# Reading a minibinder interface on a META domain protein

The target is a META domain-containing protein from Algoriphagus.

Target sequence: MKRILTLFILGLLFSCTEKEEIPRSDEFLINTLTTEQWRLEFYEENGVERVGLFEGINFIFLSIGKVEVYRGTQLLGEGAWKTRTANRRVEFELSFGENSNFKELNGAYYQTFLANERLMFREIGGNSGKQISLKQL

Starting minibinder: PSKEQVEQFKIFLEDLIYFRDKAKKYKNSGASERHKKMFRELFRSFVIELKKRLEKNPEFYPIFADDFGLDLDELEEVLQ

Here is the predicted structure of the unmutated complex.
């Protein structure tokens, strides 16, 4: 029964013309990030979930390349962000200051998921296992 | 479909399986209700998106189902 499903579906996966489930342009990521606010929903490092240290924080991404971190209406910190289209993927970088409470989130990432009001990123390099999920507010 | 589109769907499925296994592990563990709910809802997001993609491109299922071990009944059971 499940085996009737193994045929050329793979070759036909994207016969629909109007969809790009995961964007390949960092321009789309920039527009997405800057038009919404984002909750840090999930953060994992080397298979260990660590979001509890960042519970309830929100990000605001400004088009000038600044990211602001809030809890409610209180500004908790600021950092820099940037994107690029490189290596056949959309890449994303976070840079909080060395003394920031958010410096653990620093790194270069690539986008792995954008759907259902969620953005997900994996750290470039792969060995640290950093993964971030942002939920749109 | 383009080679790029196929690659993107494969990446999506790899993450779906990862979060299925996380949700399943936490569901059957002594973890806090907060952790159980977090992984269940993360996984639910992938299941919702999978259903949307399969509705638009129903032929995705036969090619990837066996290779990734997709069992729609199992996915729903994990969300219980």
């Amino acid at each position: 029964m499940k085996r009737i499903l193994t045929l050329f579906i793979l070759g036909l996966l994207f016969s629909c013309t109007e969809k790009e489930e995961i964007p390949r342009s960092d321009e789309f990521l920039i527009n997405t990030l800057t038009t919404e606010q984002w909750r840090l929903e999930f953060y994992e490092e080397n298979g260990v979930e660590r979001v509890g240290l960042f519970e309830g924080i929100n990000f605001i991404f400004l088009s000038i390349g600044k990211v602001e971190v809030y809890r409610g209406t209180q500004l908790l910190g600021e950092g820099a962000w940037k994107t690029r289209t490189a290596n056949r993927r959309v890449e994303f970088e976070l840079s909080f200051g060395e003394n920031s409470n958010f410096k653990e989130l620093n790194g270069a990432y690539y986008q792995t998921f954008l759907a259902n009001e969620r953005l997900m990123f994996r750290e470039i390099g792969g060995n640290s296992g950093k993964q971030i999920s942002l939920k749109q507010l | 479909p383009s080679k790029e589109q196929v690659e993107q769907f494969k990446i999506f499925l790899e993450d779906l399986i990862y979060f299925r296994d996380k949700a399943k592990k936490y569901k059957n563990s002594g973890a806090s209700e907060r952790h159980k709910k977090m992984f269940r809802e993360l996984f639910r997001s992938f299941v919702i998106e999978l259903k949307k993609r399969l509705e638009k491109n129903p032929e995705f299922y036969p090619i990837f189902a066996d290779d990734f071990g997709l069992d729609l009944d199992e996915l729903e059971e994990v969300l219980q």

All structures and binding effects described here were computed, not observed in an experiment.

## Helix 2 and the target's strands

Step 1 introduced Q5N/F39Y, and computed binding went up sharply. The starting design had no reliable placement on the target, whereas this variant did. On binder helix 2, Tyr39 lay against target Phe42 and Glu44 and hydrogen-bonded to Glu44 and Gln131. On helix 1, Asn5 rested against target loop residue Glu21. Tyrosine keeps phenylalanine's ring and adds a hydroxyl, which plausibly suits a patch that is part aromatic and part polar, although this step did not separate the two mutations. The variant became the current lead.

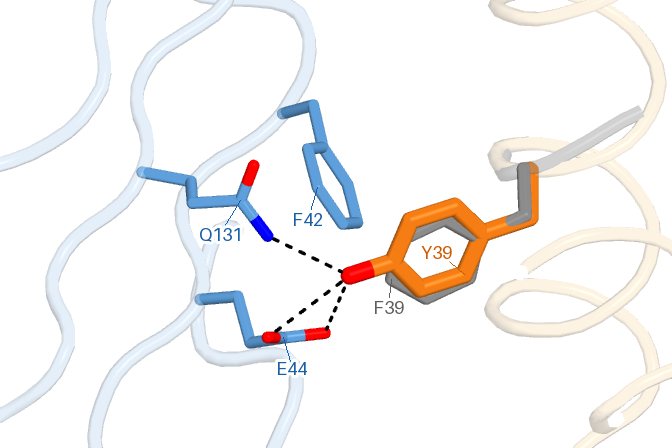
F39Y beside target Phe42, Glu44 and Gln131, with the old binder laid onto the new pose, the old side chain gray, the new one orange and target residues blue. Here and below, any dashes link polar atoms that lie close in one sampled model; only those that persist from model to model count as bonds in the text.

Step 2, E49R, scored far below the current lead. Binder Glu49, on helix 2, had leaned on target Phe113, and with arginine there the complex could no longer be modelled with confidence. The longer side chain or the reversed charge may have been responsible. Glu49 stayed.

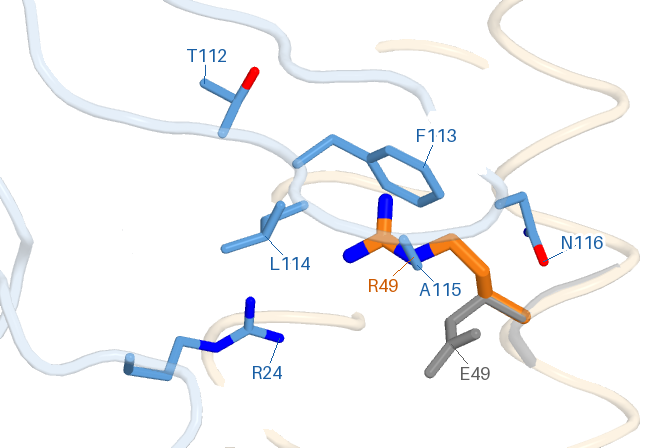
E49R laid onto the earlier design's pose, near target Phe113, Ala115 and Asn116.

In step 3, L42F/F46I left computed binding about level. On helix 2, the binder's new Phe42 kept leucine's contacts with target Phe42, Arg118 and Met120 and also reached Ser133. Binder Ile46 only grazed target Phe113, where the larger Phe46 had covered both Phe113 and Met120. Added bulk at one site may have offset lost bulk at the other, but the binder also shifted and traded contacts elsewhere. Neither mutation was kept.

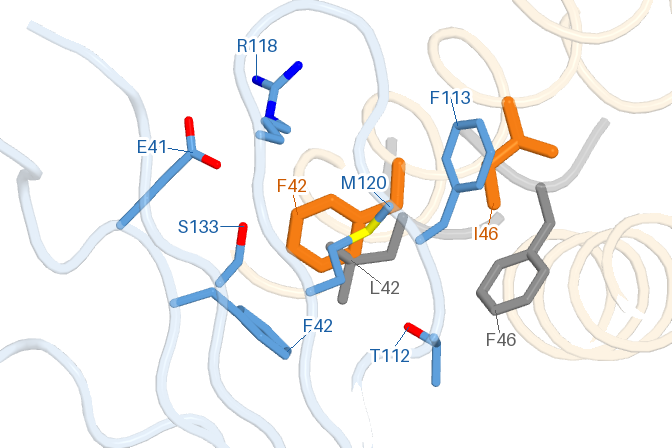
L42F/F46I among target Phe42, Phe113, Arg118, Met120 and Ser133.

## Around target Met120, Phe113 and Glu21

With F19V in step 4, computed binding went down steeply. Phe19 on binder helix 1 had sat against target Met120, and the valine variant had no dependable pose. Valine is short and branches close to the backbone, so it may have both lacked reach and weakened the helix. The current lead was unchanged.

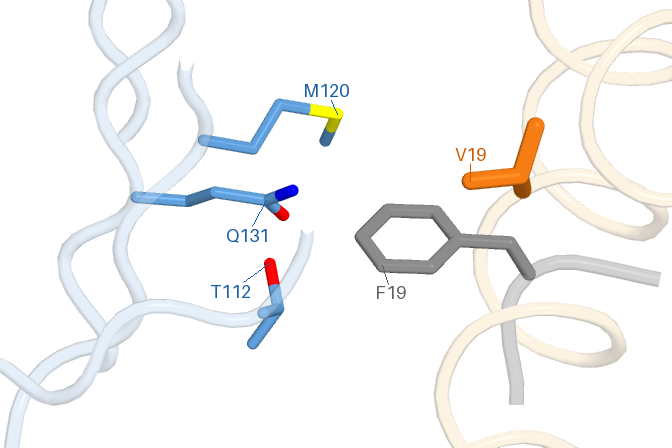
F19V with target Thr112, Met120 and Gln131.

Step 5 tried E49W, which scored far below the current lead and was dropped. Binder Trp49 kept the contact with target Phe113 and added Ala115. Elsewhere, binder Tyr26 gained a hydrogen bond to the backbone of target Gly47, while binder Arg34 left target Val51. These changes do not explain so large a fall, and they show that touching more of the target need not improve a prediction.

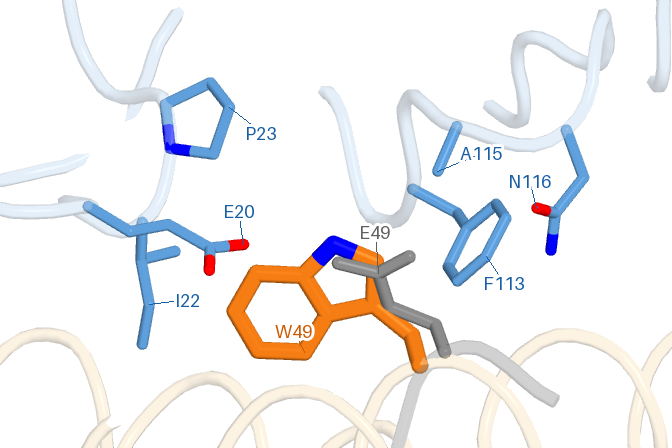
E49W with target Ile22, Phe113, Ala115 and Asn116.

N5A, in step 6, brought computed binding down. Binder Asn5 had touched target Glu21, but alanine found no lasting partner, and binder Leu42 lost its contact with target Arg118. A polar side chain long enough to meet this acidic loop seems preferable to a methyl group, and Asn5 remained.

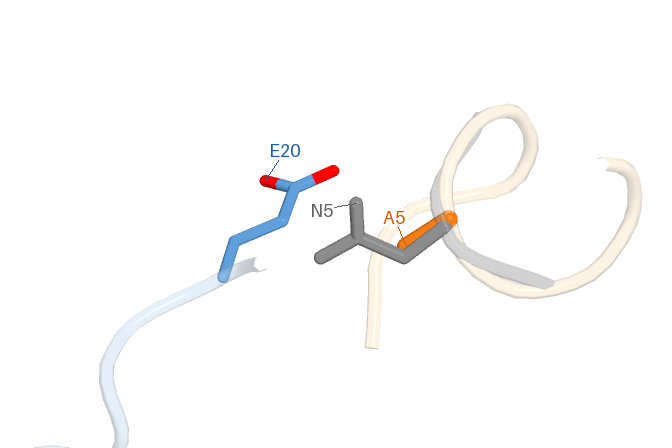
N5A near target Glu20, with the old binder laid onto the new pose.

Step 7 paired F12R/F19W and scored far below the current lead. These helix 1 phenylalanines had rested on target Phe113 and Met120, respectively, and the variant could not be placed reliably. Arginine brings charge to an aromatic contact, and tryptophan needs more room than phenylalanine. Either could have caused the loss, and both were discarded.

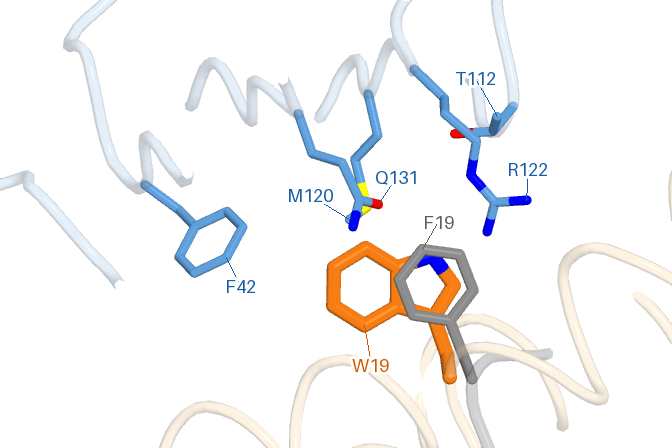
F19W among target Phe42, Thr112, Met120, Arg122 and Gln131.

## The charged residues and flanking loops

Computed binding went down in step 8, with Y18Q/S45D. On binder helix 1, Tyr18 had lain along target Arg122 and Gln131, hydrogen-bonding to the latter; Gln18 hydrogen-bonded to both but lost the packing. On helix 2, Asp45 turned serine's hydrogen bond with target Arg118 into a salt bridge and touched Asn116 instead of Phe113. The binder shifted, breaking the salt bridges from its Glu7 and Asp15 to target Arg88 and Arg89. The new polar contacts apparently did not repay those losses, and the pair was set aside.

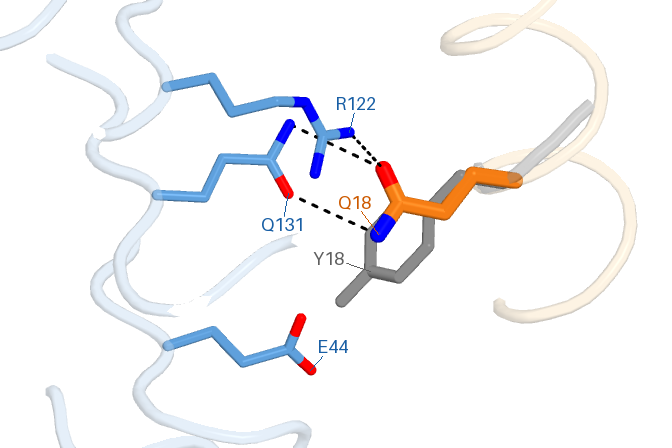
Y18Q with target Glu44, Arg122 and Gln131, the old binder laid onto the new pose.

Step 9, E7D/E49L, scored far below the current lead and was not kept. Binder Glu7 had paired with target loop residue Arg88, and binder Glu49 had met target Phe113, but the variant had no credible pose. Aspartate keeps the charge with one carbon less reach, while leucine removes the charge altogether. Their effects could not be separated.

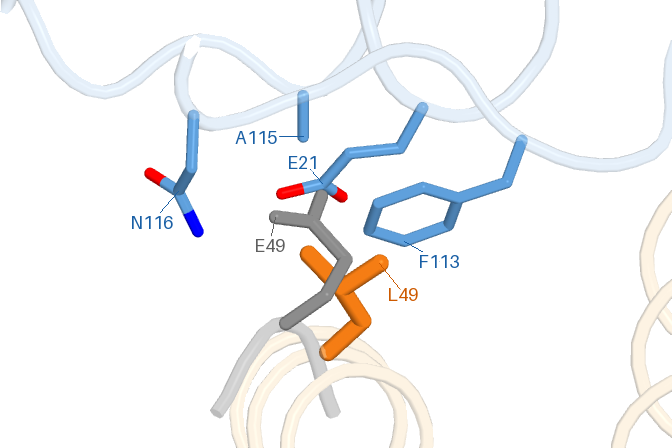
E49L with target Glu21, Phe113, Ala115 and Asn116.

The single mutation H35Q sent computed binding sharply down in step 10. His35 on binder helix 2 had nestled against target Phe42, Val48 and Glu49 and hydrogen-bonded to Glu44. Glutamine offered only a hydrogen bond to target Glu49, and the binder moved, again losing its salt bridges to target Arg88 and Arg89. Histidine's flat ring probably supplied a shape that a flexible amide could not match, and it was retained.

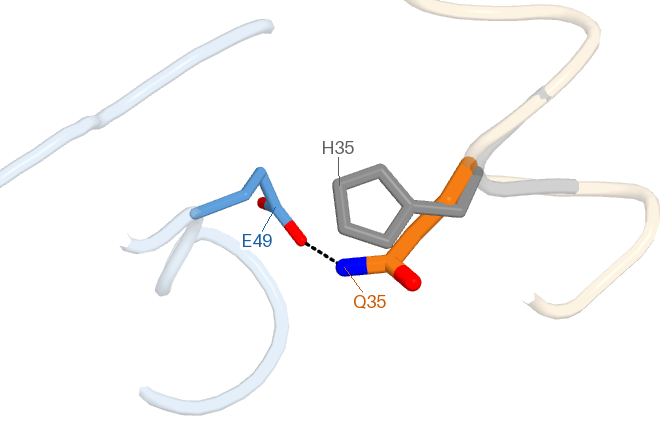
H35Q beside target Glu49, with the old binder laid onto the new pose.

In step 11, Y26N/E49I scored far below the current lead. Binder Tyr26, on helix 1, had only brushed target Glu44 and Gly47, while binder Glu49 had lain on target Phe113. The variant lacked a trustworthy placement and was dropped. The result fits the other losses at binder position 49, but Y26N may have contributed too.

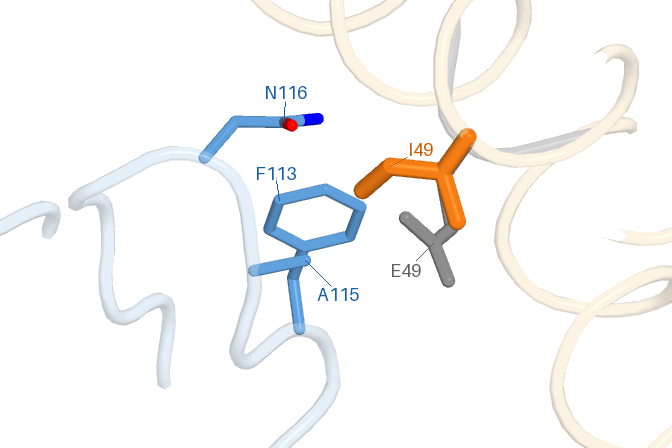
E49I laid onto the earlier design's pose, near target Phe113, Ala115 and Asn116.

Step 12 brought Y18E/R34Y and a large drop in computed binding. Binder Glu18 formed a salt bridge with target Arg122 and kept the hydrogen bond to Gln131, but sat close to the like charge of target Glu44. On helix 2, Arg34 had formed salt bridges with target Glu49 and Glu55 and touched Val51, whereas Tyr34 merely skimmed Glu49 and Val51. The pose shifted as well. Both mutations plausibly worsened the charge match with this acidic region, and neither went forward.

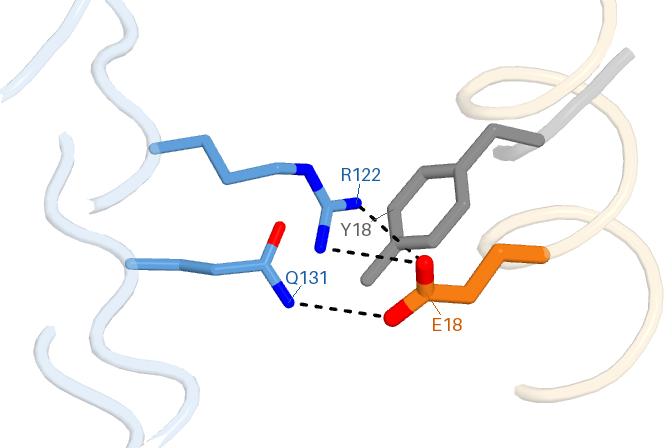
Y18E with target Arg122 and Gln131.

Q8W, in step 13, scored far below the current lead. Gln8 on binder helix 1 had rested against target loop residue Arg24, and the tryptophan variant had no well-defined position on the target. Tryptophan can stack on arginine, but here its rigid rings may have been too bulky. Gln8 stayed.

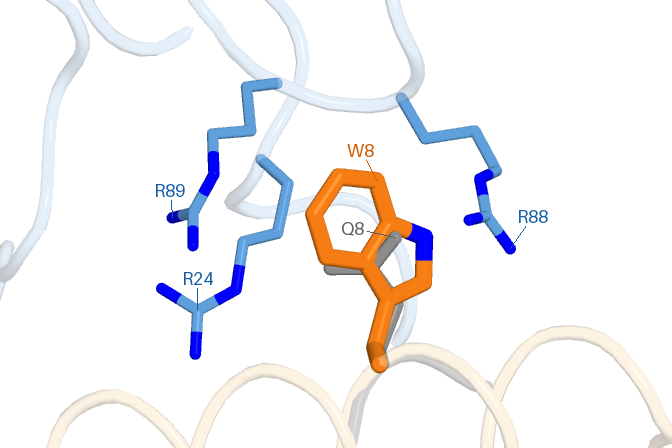
Q8W laid onto the earlier design's pose, near target Arg24, Arg88 and Arg89.

## Around target Phe42, Arg118 and Glu44

Step 14 combined E14D/M38V, and computed binding went far down. Glu14 on binder helix 1 had made only glancing contact with target Arg89, while Met38 on helix 2 had stretched across target Glu41 and Phe42. No convincing pose remained. Both replacements are shorter and less favorable in a helix, so lost reach or local stability could account for the result. Neither was kept.

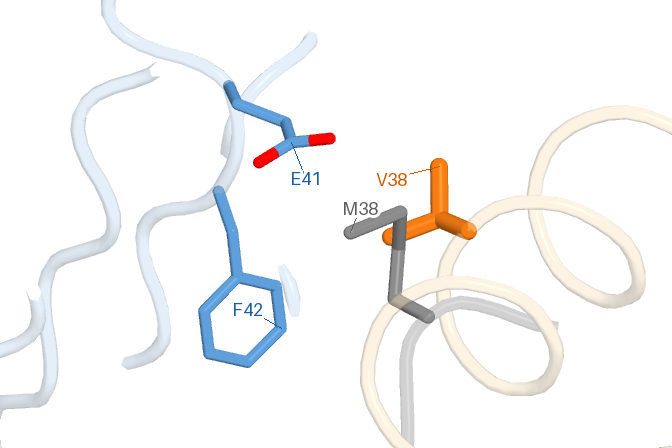
M38V with target Glu41 and Phe42.

Step 15, E41S, scored far above the current lead and replaced it. Binder Glu41, on helix 2, had scarcely met target Arg118 despite their opposite charges. Ser41 hydrogen-bonded to that arginine through both its side chain and its backbone. The smaller residue probably let the arginine approach the helix, suggesting that geometry mattered more here than a nominal charge match.

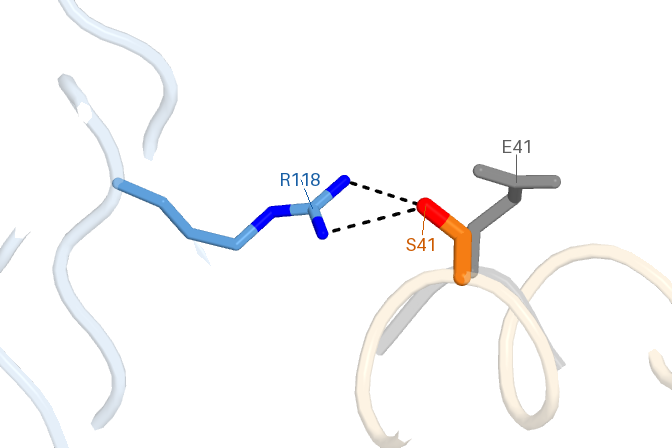
E41S beside target Arg118.

With F19E/Y39R in step 16, computed binding went up, and both mutations were kept. In the Ser41 design, binder Phe19 had only lightly touched target Thr112, Met120 and Gln131; Glu19 hydrogen-bonded to Gln131. Binder Arg39 preserved tyrosine's contact with target Phe42 and its hydrogen bond to Gln131, and formed a salt bridge with Glu44. Binder Asp15 and Lys22 gained salt bridges to target Arg122 and Glu44, respectively, although binder Tyr18 lost its hold on Gln131. A better-matched charge network may explain the gain, but neither mutation can be credited alone.

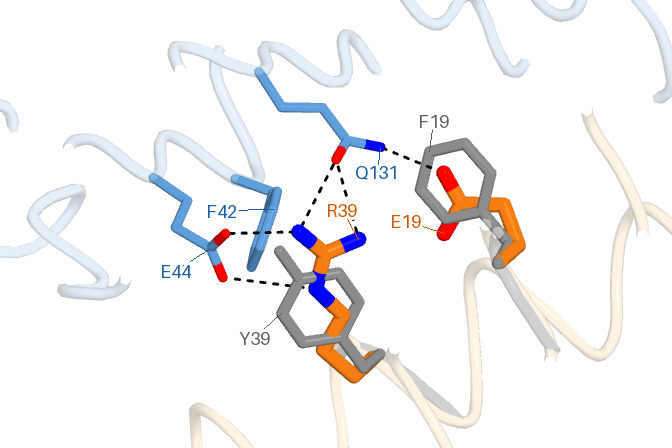
F19E/Y39R with target Phe42, Glu44 and Gln131, the old binder laid onto the new pose.

## The interface as a whole

The best design overall came from step 16. It differed from the start by Q5N/F19E/F39R/E41S, scored far above it and had a confidently predicted interface.

Final sequence: PSKENVEQFKIFLEDLIYERDKAKKYKNSGASERHKKMRRSLFRSFVIELKKRLEKNPEFYPIFADDFGLDLDELEEVLQ

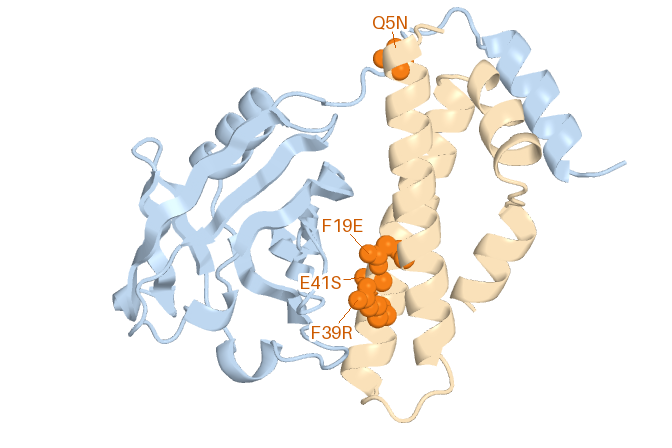
The whole final complex, with the target pale blue, the binder pale orange and side chains that differ from the start as orange spheres.

The predictions favor a binder that covers the target's Phe42, Phe113 and Met120 with nonpolar side chains, supplied here by Phe12, Met38, Leu42 and Phe46. Around that patch they favor matched charges: acidic residues at binder positions 4, 7 and 15 facing target Arg24, Arg88, Arg89 and Arg122, and basic residues at 22, 34 and 39 facing target Glu44 and Glu49. They also favor histidine at binder position 35, small hydrogen-bonding residues at 41 and 45 beside target Arg118, and modest polar side chains at 5 and 8. Binder position 19 accommodated phenylalanine or, together with Arg39, glutamate, both of which reach farther than valine.

On the binder, the predictions argue against alanine at 5, tryptophan at 8, valine at 19 and glutamine at 35. They also favor keeping Tyr18, though it was only changed alongside other residues, and keeping Glu49, since every variant that replaced it scored far lower despite its modest contact with target Phe113.